Mutating a nanobody against a Bdellovibrio DUF1871 protein

The target was a DUF1871 domain-containing protein from Bdellovibrio.

Target sequence: MSDQTGYKEVLENLRRYLQHWDPVGVIPNLIKDGHAPSEYDSYAGPLYTLLASGASEEKVEEHLKQCLKYMGLHYVEKRDRAMAKSLHTYFKNSGF

Starting nanobody, numbered sequentially rather than by an antibody scheme: EVQLVESGGGLVQAGGSLRLSCVASGIAVSDYAFAWYRQPPGNERDWVATITLKKIYYADSVKGRFTVSRDNAKNTLYLQMNSLEPEDTATYYCWDYYSDIWGQGTLVTVSS

Predicted structure:
């Protein structure tokens, strides 16, 4: 049984996952200062495309590693593998 | 084993400047990301700045006044703090992104 989740809703939820992930650490201060927590919004579309292609959890990990490299950050196995698993599980369960 | 040691804190008048140091061992400052945090007396630890391999991010409250830099030869991070305000009074910590290791902190007191 699949859960009918629209593209817009899935994309918004991916933004929320990325905000909780917050590898740079900026999101709490953006919110405190009254700014939109939009630092990672540009990553949501490519992440959606990857997940919609049926990517394995391992492919999601590789993708997060490239996102981190783009930010100038190293992959931290404990934190970032957990995030990749969460994203993969979310999308699998979304019925999309 | 990663260790971080902050120094350079002290008492300074409002409008003054201080430079904090974070000496690293067990990790090359040139190759990793680090952050500065501060804990005002009686408050939670607040993010100040993050230096990645690509960019430096600052909290709005310190932007334009604080500068983070690396000295690879000394394996040291710096936080240059200018135009200090009493609200900048806090214990300042450096943090290693990769290992999740904190320094012991250095106290900065800004008097009015």

All structures and binding effects described here came from computation, not experiment.

Trial 1 made two mutations in the nanobody's CDR2, T50I and Y57R. Thr50 had rested on target Val24 and hydrogen-bonded to its backbone, while Tyr57 lay against target Val24 and Val26. Predicted affinity was higher, and this became the working design. Ile50 kept the packing without the hydrogen bond, and Arg57 traded the valines for a salt bridge with target Glu39. Either a better hydrophobic match or the charge pair could explain the gain.

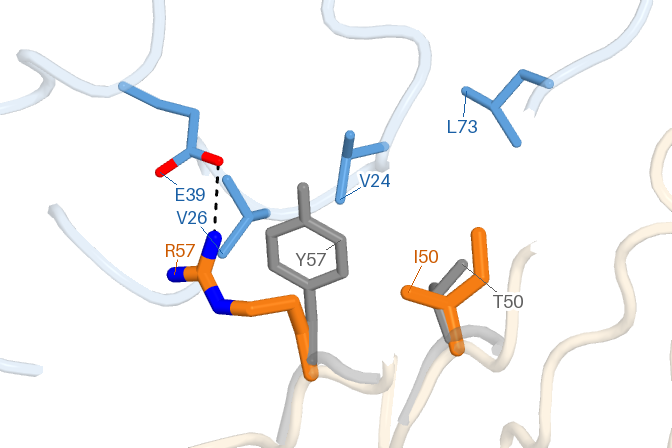
Y57R and T50I near target Val24, Val26 and Glu39, with old side chains gray, new ones orange and target residues blue. Here and below, any dashes link polar atoms that lie close in one sampled model; the discussion ignores those that don't recur across predictions.

Trial 2 combined Y32H in CDR1 with T52Y. Tyr32 had leaned on target His74, and Thr52 hydrogen-bonded to the backbone of target Met71 while touching Gly72 and Leu73. The variant was predicted to bind far worse, and no reliable binding pose emerged. A tyrosine may simply be too large to sit where threonine approached the target's backbone.

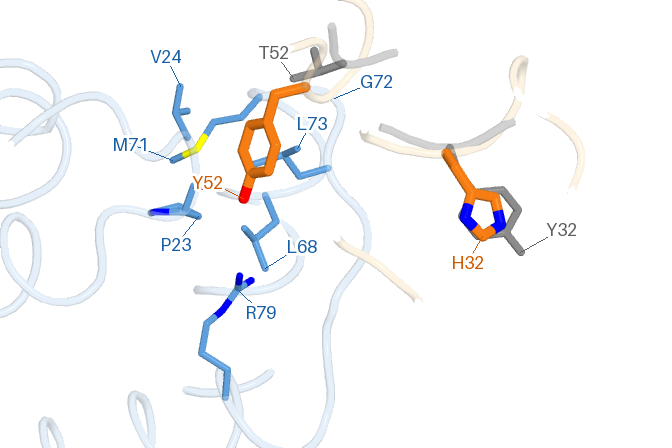
T52Y and Y32H with target Met71, Gly72 and Leu73.

Trial 3 tried R57P with two CDR3 mutations, Y97F and Y98M. Arg57 had paired with target Glu39, and Tyr98 touched target His74. Tyr97 lay against target Pro23, Leu73, Val76 and Arg79, hydrogen-bonding to the arginine. Predicted affinity fell steeply, and the nanobody could not be placed with confidence. Losing both the charge at 57 and the hydroxyl at 97 was a plausible cause, as was proline straining the backbone.

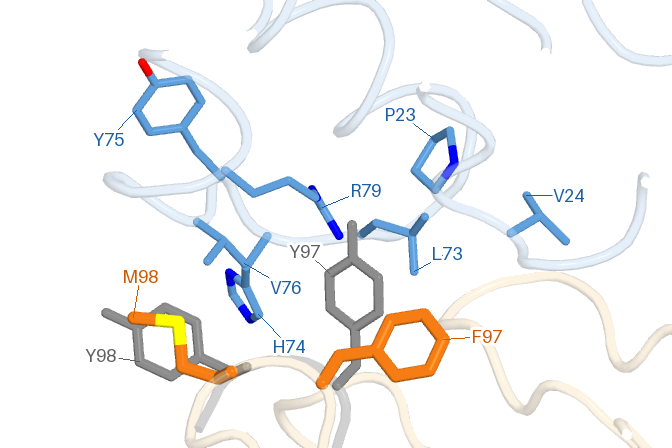
Y97F and Y98M with target Pro23, Leu73, His74 and Arg79.

Trial 4 stayed within CDR2, with I50L, T52M and K55Q. Ile50 had covered target Val24, Thr52 bonded to the target's Met71 backbone, and Lys55 only grazed target Glu39 and Met71. Predicted affinity was much lower, with the binding mode uncertain. Methionine, like tyrosine earlier, could hardly reproduce threonine's short hydrogen bond, though the other mutations may have contributed.

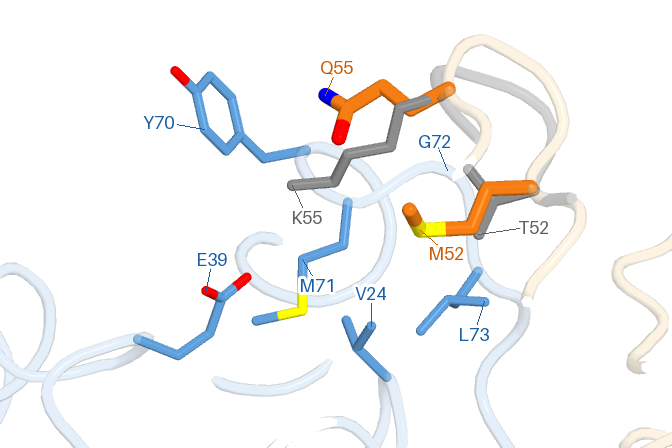
T52M and K55Q with target Glu39, Met71 and Gly72.

Trial 5 paired L53H with Y98I. Leu53 had packed against target Gly72 and shared a backbone-to-backbone hydrogen bond with it, and Tyr98 met target His74. This design was predicted to bind much worse and had no dependable pose. The backbone bond needs no particular side chain, so altered packing or loop shape seemed the likelier problem.

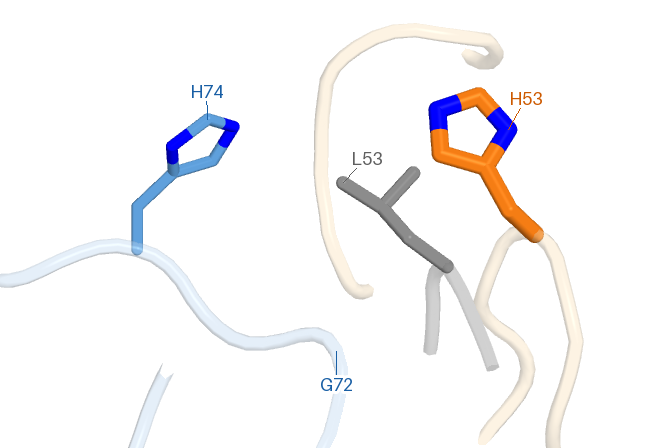
L53H beside target Gly72 and His74.

Trial 6 introduced Y32L, L53A and R57G, at residues that had contacted target His74, Gly72 and Glu39, respectively. The result was far lower predicted affinity and no convincing complex. Each replacement was smaller, so the nanobody probably lost contact surface in several places along with its salt bridge to Glu39.

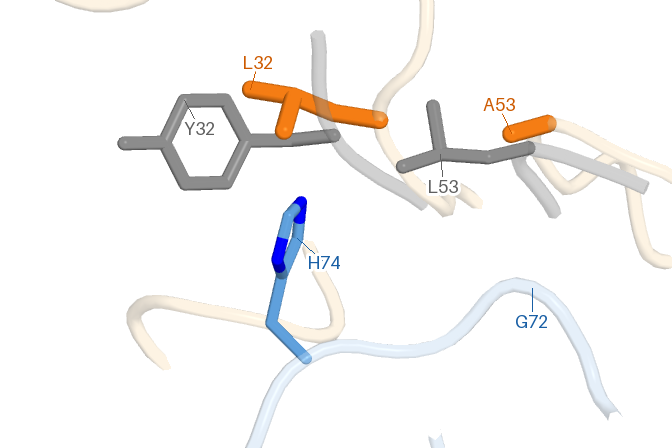
L53A and Y32L near target Gly72 and His74.

Trial 7 tested D31Q and Y97L. Asp31, in CDR1, had made a hydrogen bond to target His74 involving backbone atoms, and Tyr97 reached from target Pro23 to Arg79. Predicted affinity dropped sharply, leaving the pose unresolved. Leucine is hydrophobic but lacks tyrosine's reach and hydroxyl, which may have mattered here.

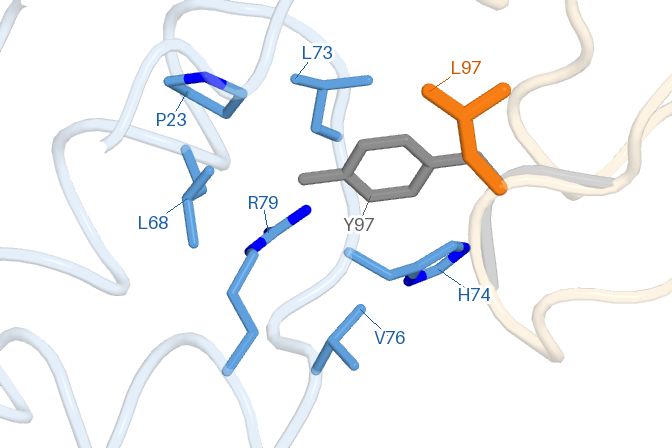
Y97L among target Pro23, Leu73, Val76 and Arg79.

Trial 8 brought together K55M and Y97V, replacing the lysine that skimmed target Glu39 and Met71 and the tyrosine bonded to target Arg79. The pair was predicted to bind far worse, although a pose was obtained. Met55 settled against target Met71, whereas Val97 only brushed target Val76 and Arg79. Since position 55 gained packing, the loss more likely came from shrinking Tyr97.

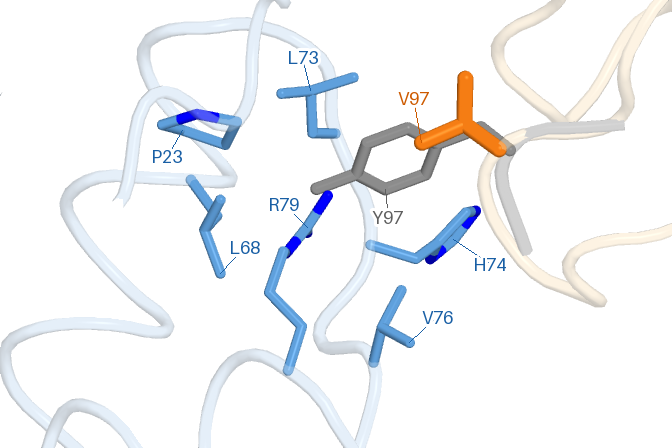
Y97V with target Pro23, Leu73, Val76 and Arg79.

Trial 9 made K55F, R57Y and A59S. Lys55 had been marginally in contact with target Glu39 and Met71, Arg57 held the salt bridge to Glu39, and Ala59 just reached target Asn29. The variant was predicted to bind better and became the working design. Phe55 packed against target Met71, and the restored Tyr57 covered target Val24, Val26 and Glu39, hydrogen-bonding to the glutamate. Ser59 made no lasting contact.

Unmutated nanobody residues also changed partners. Framework Trp47 gained a hydrogen bond to target Asn29. Tyr97 gave up target Pro23, Val76 and its bond to Arg79, and instead packed on Val24 and bonded to its backbone. The aromatic rings plausibly suited this largely nonpolar surface, with Tyr57 satisfying Glu39 as well, but no single mutation could be credited.

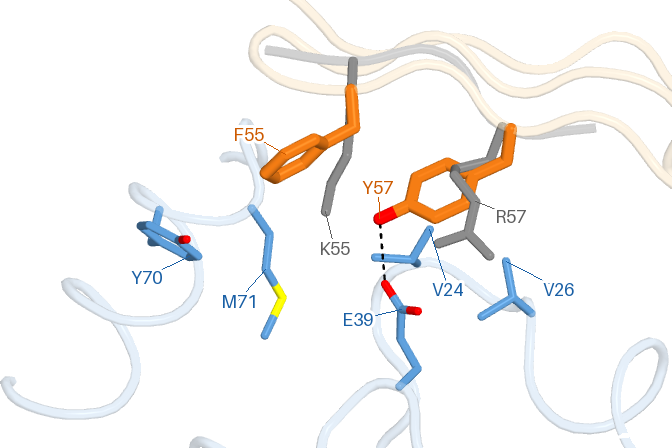
R57Y and K55F with target Val24, Val26, Glu39 and Met71.

Trial 10 applied A33Y and K54V. The nanobody's Ala33 had lightly touched target Gly72 and Leu73, and Lys54 lay along target Met71 and Gly72. Predicted affinity was far lower, without a trustworthy pose. Tyrosine may have crowded the target loop, or valine may have been too short to replace lysine's aliphatic stem.

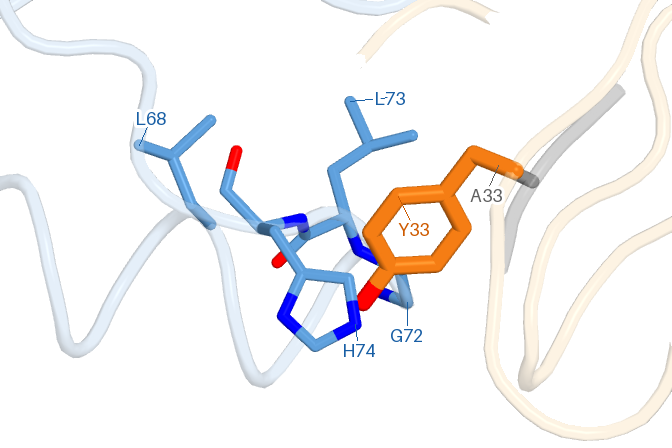
A33Y near target Gly72, Leu73 and His74.

Trial 11 combined D31T, Y57M and Y98R. Asp31 and Tyr98 had both engaged target His74, while Tyr57 spanned the two target valines and Glu39. The nanobody was now predicted to bind much worse, and its placement was unclear. Methionine could not offer Glu39 the polar partner that tyrosine or arginine had, and the surroundings of His74 changed too.

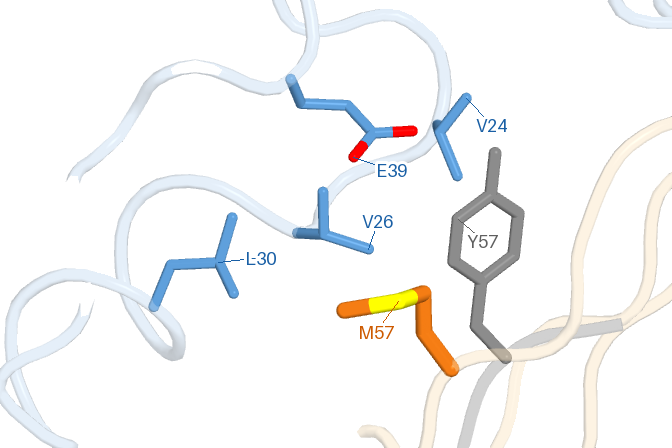
Y57M with target Val24, Val26 and Glu39.

Trial 12 made T52Y, L53S and F55V, at three residues that had together gripped the target's Met71 to Leu73 stretch. A large fall in predicted affinity followed, with no settled pose. Tyrosine again displaced the hydrogen-bonding threonine, and the two smaller side chains probably gave up packing.

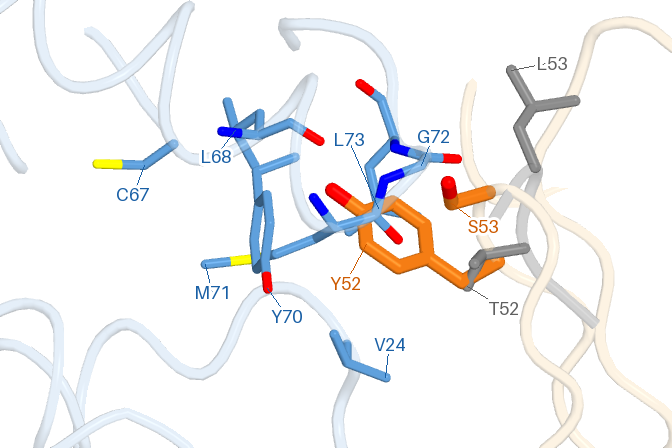
T52Y and L53S with target Met71, Gly72 and Leu73.

Trial 13 tried Y32F and K54Y, where Tyr32 had met target His74 and Lys54 had met target Met71 and Gly72. Predicted affinity was much lower, and no firm binding mode was found. The earlier contacts did not explain this well, since Tyr32 showed no hydrogen bond to the target, though a rigid ring at 54 may have fitted poorly.

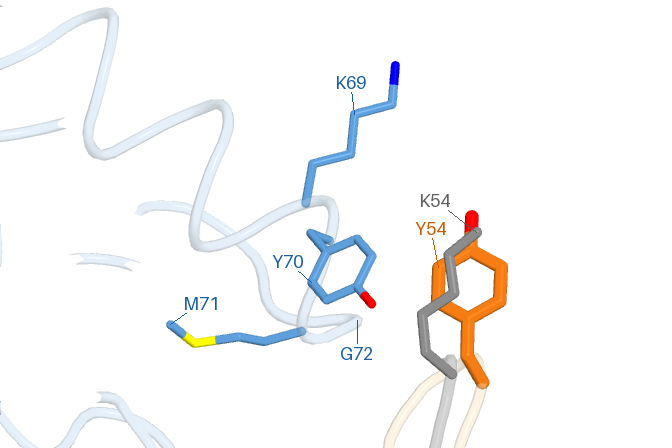
K54Y beside target Met71 and Gly72.

Trial 14 joined D31A to the reversion I50T. Asp31 had bonded to target His74, and Ile50 sat on target Val24. This variant was predicted to bind far worse and lacked a credible pose. Thr50 had supported a pose in the starting design, which cast some suspicion on D31A, although isoleucine's packing may also have become important.

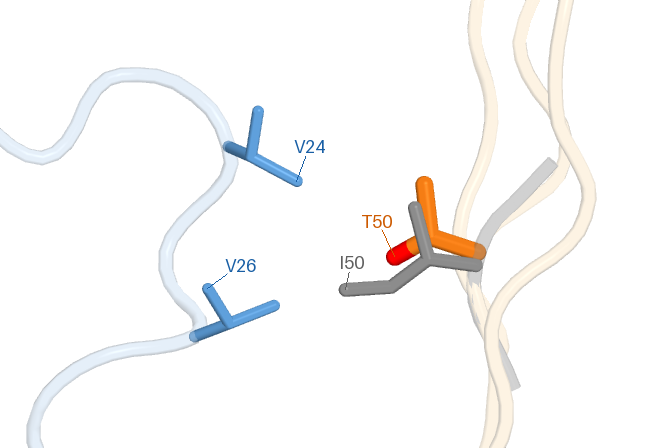
I50T with target Val24 and Val26.

Trial 15 introduced L53N, Y57D and Y97L. Leu53 had contacted target Gly72, Tyr57 the target's valines and Glu39, and Tyr97 target Val24 and Leu73. Predicted affinity went down greatly, and the complex was poorly defined. Aspartate would put a negative charge near Glu39, and both tyrosine hydrogen bonds were removed at once.

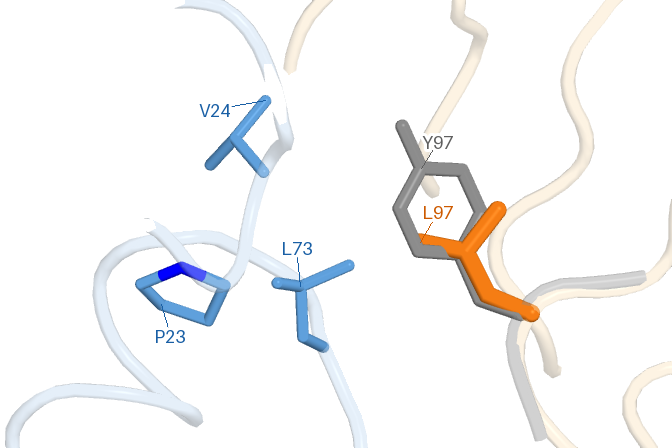
Y97L with target Pro23, Val24 and Leu73.

Trial 16 paired L53E with F55K, changing the residues packed against target Gly72 and Met71. The design was predicted to bind much worse, with no secure pose. Both mutations put charges in place of nonpolar contacts. Lys55 had been tolerated in earlier designs, so Glu53 was the stronger suspect.

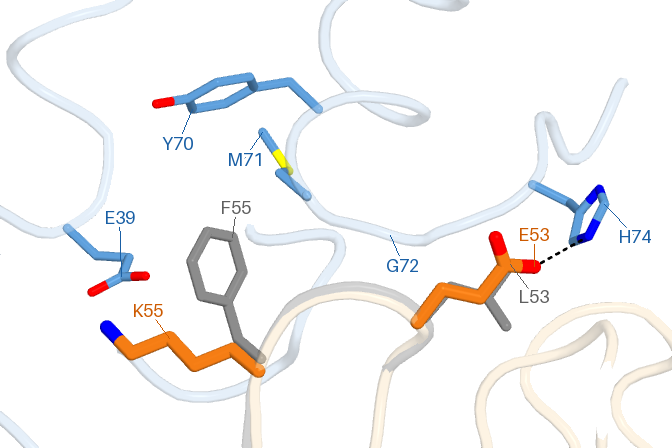
L53E and F55K with target Glu39, Met71 and Gly72.

The best design was the one from trial 9, which differed from the start by T50I, K55F and A59S. It was predicted to bind far better than the starting nanobody, with moderate confidence in the modelled interface.

Final sequence: EVQLVESGGGLVQAGGSLRLSCVASGIAVSDYAFAWYRQPPGNERDWVAIITLKFIYYSDSVKGRFTVSRDNAKNTLYLQMNSLEPEDTATYYCWDYYSDIWGQGTLVTVSS

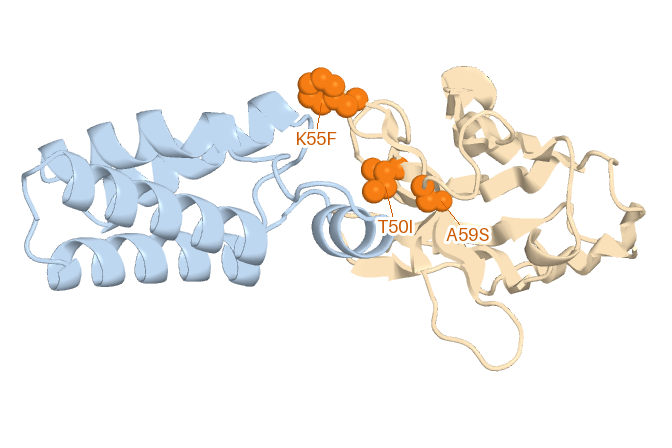
The whole final complex, with the target pale blue, the nanobody pale orange and side chains that differ from the start as orange spheres.

The predictions favored a binder that covered two parts of this target. At target Val24 and Val26, they favored hydrophobic packing with well-placed polar groups: isoleucine at nanobody position 50, tyrosine at 57 reaching target Glu39, and tyrosine at 97 bonding to the Val24 backbone. Framework Trp47 extended this patch to target Gly25 and Asn29, while nanobody Asp46 paired with target Lys32 and Asp60 bonded to target His35.

Along the target's Met71 to His74 stretch, they favored a small hydrogen-bonding threonine at 52, leucine at 53, the long lysine at 54 and phenylalanine at 55, with nanobody Asp31, Tyr32 and Tyr98 gathered around His74.

The predictions disfavored variants with bulk at 33 or 52, small or polar residues at 53, no hydrogen-bond donor at 57, or anything tried in place of Tyr97. Because every trial changed several residues together, these preferences remained inferences about individual positions.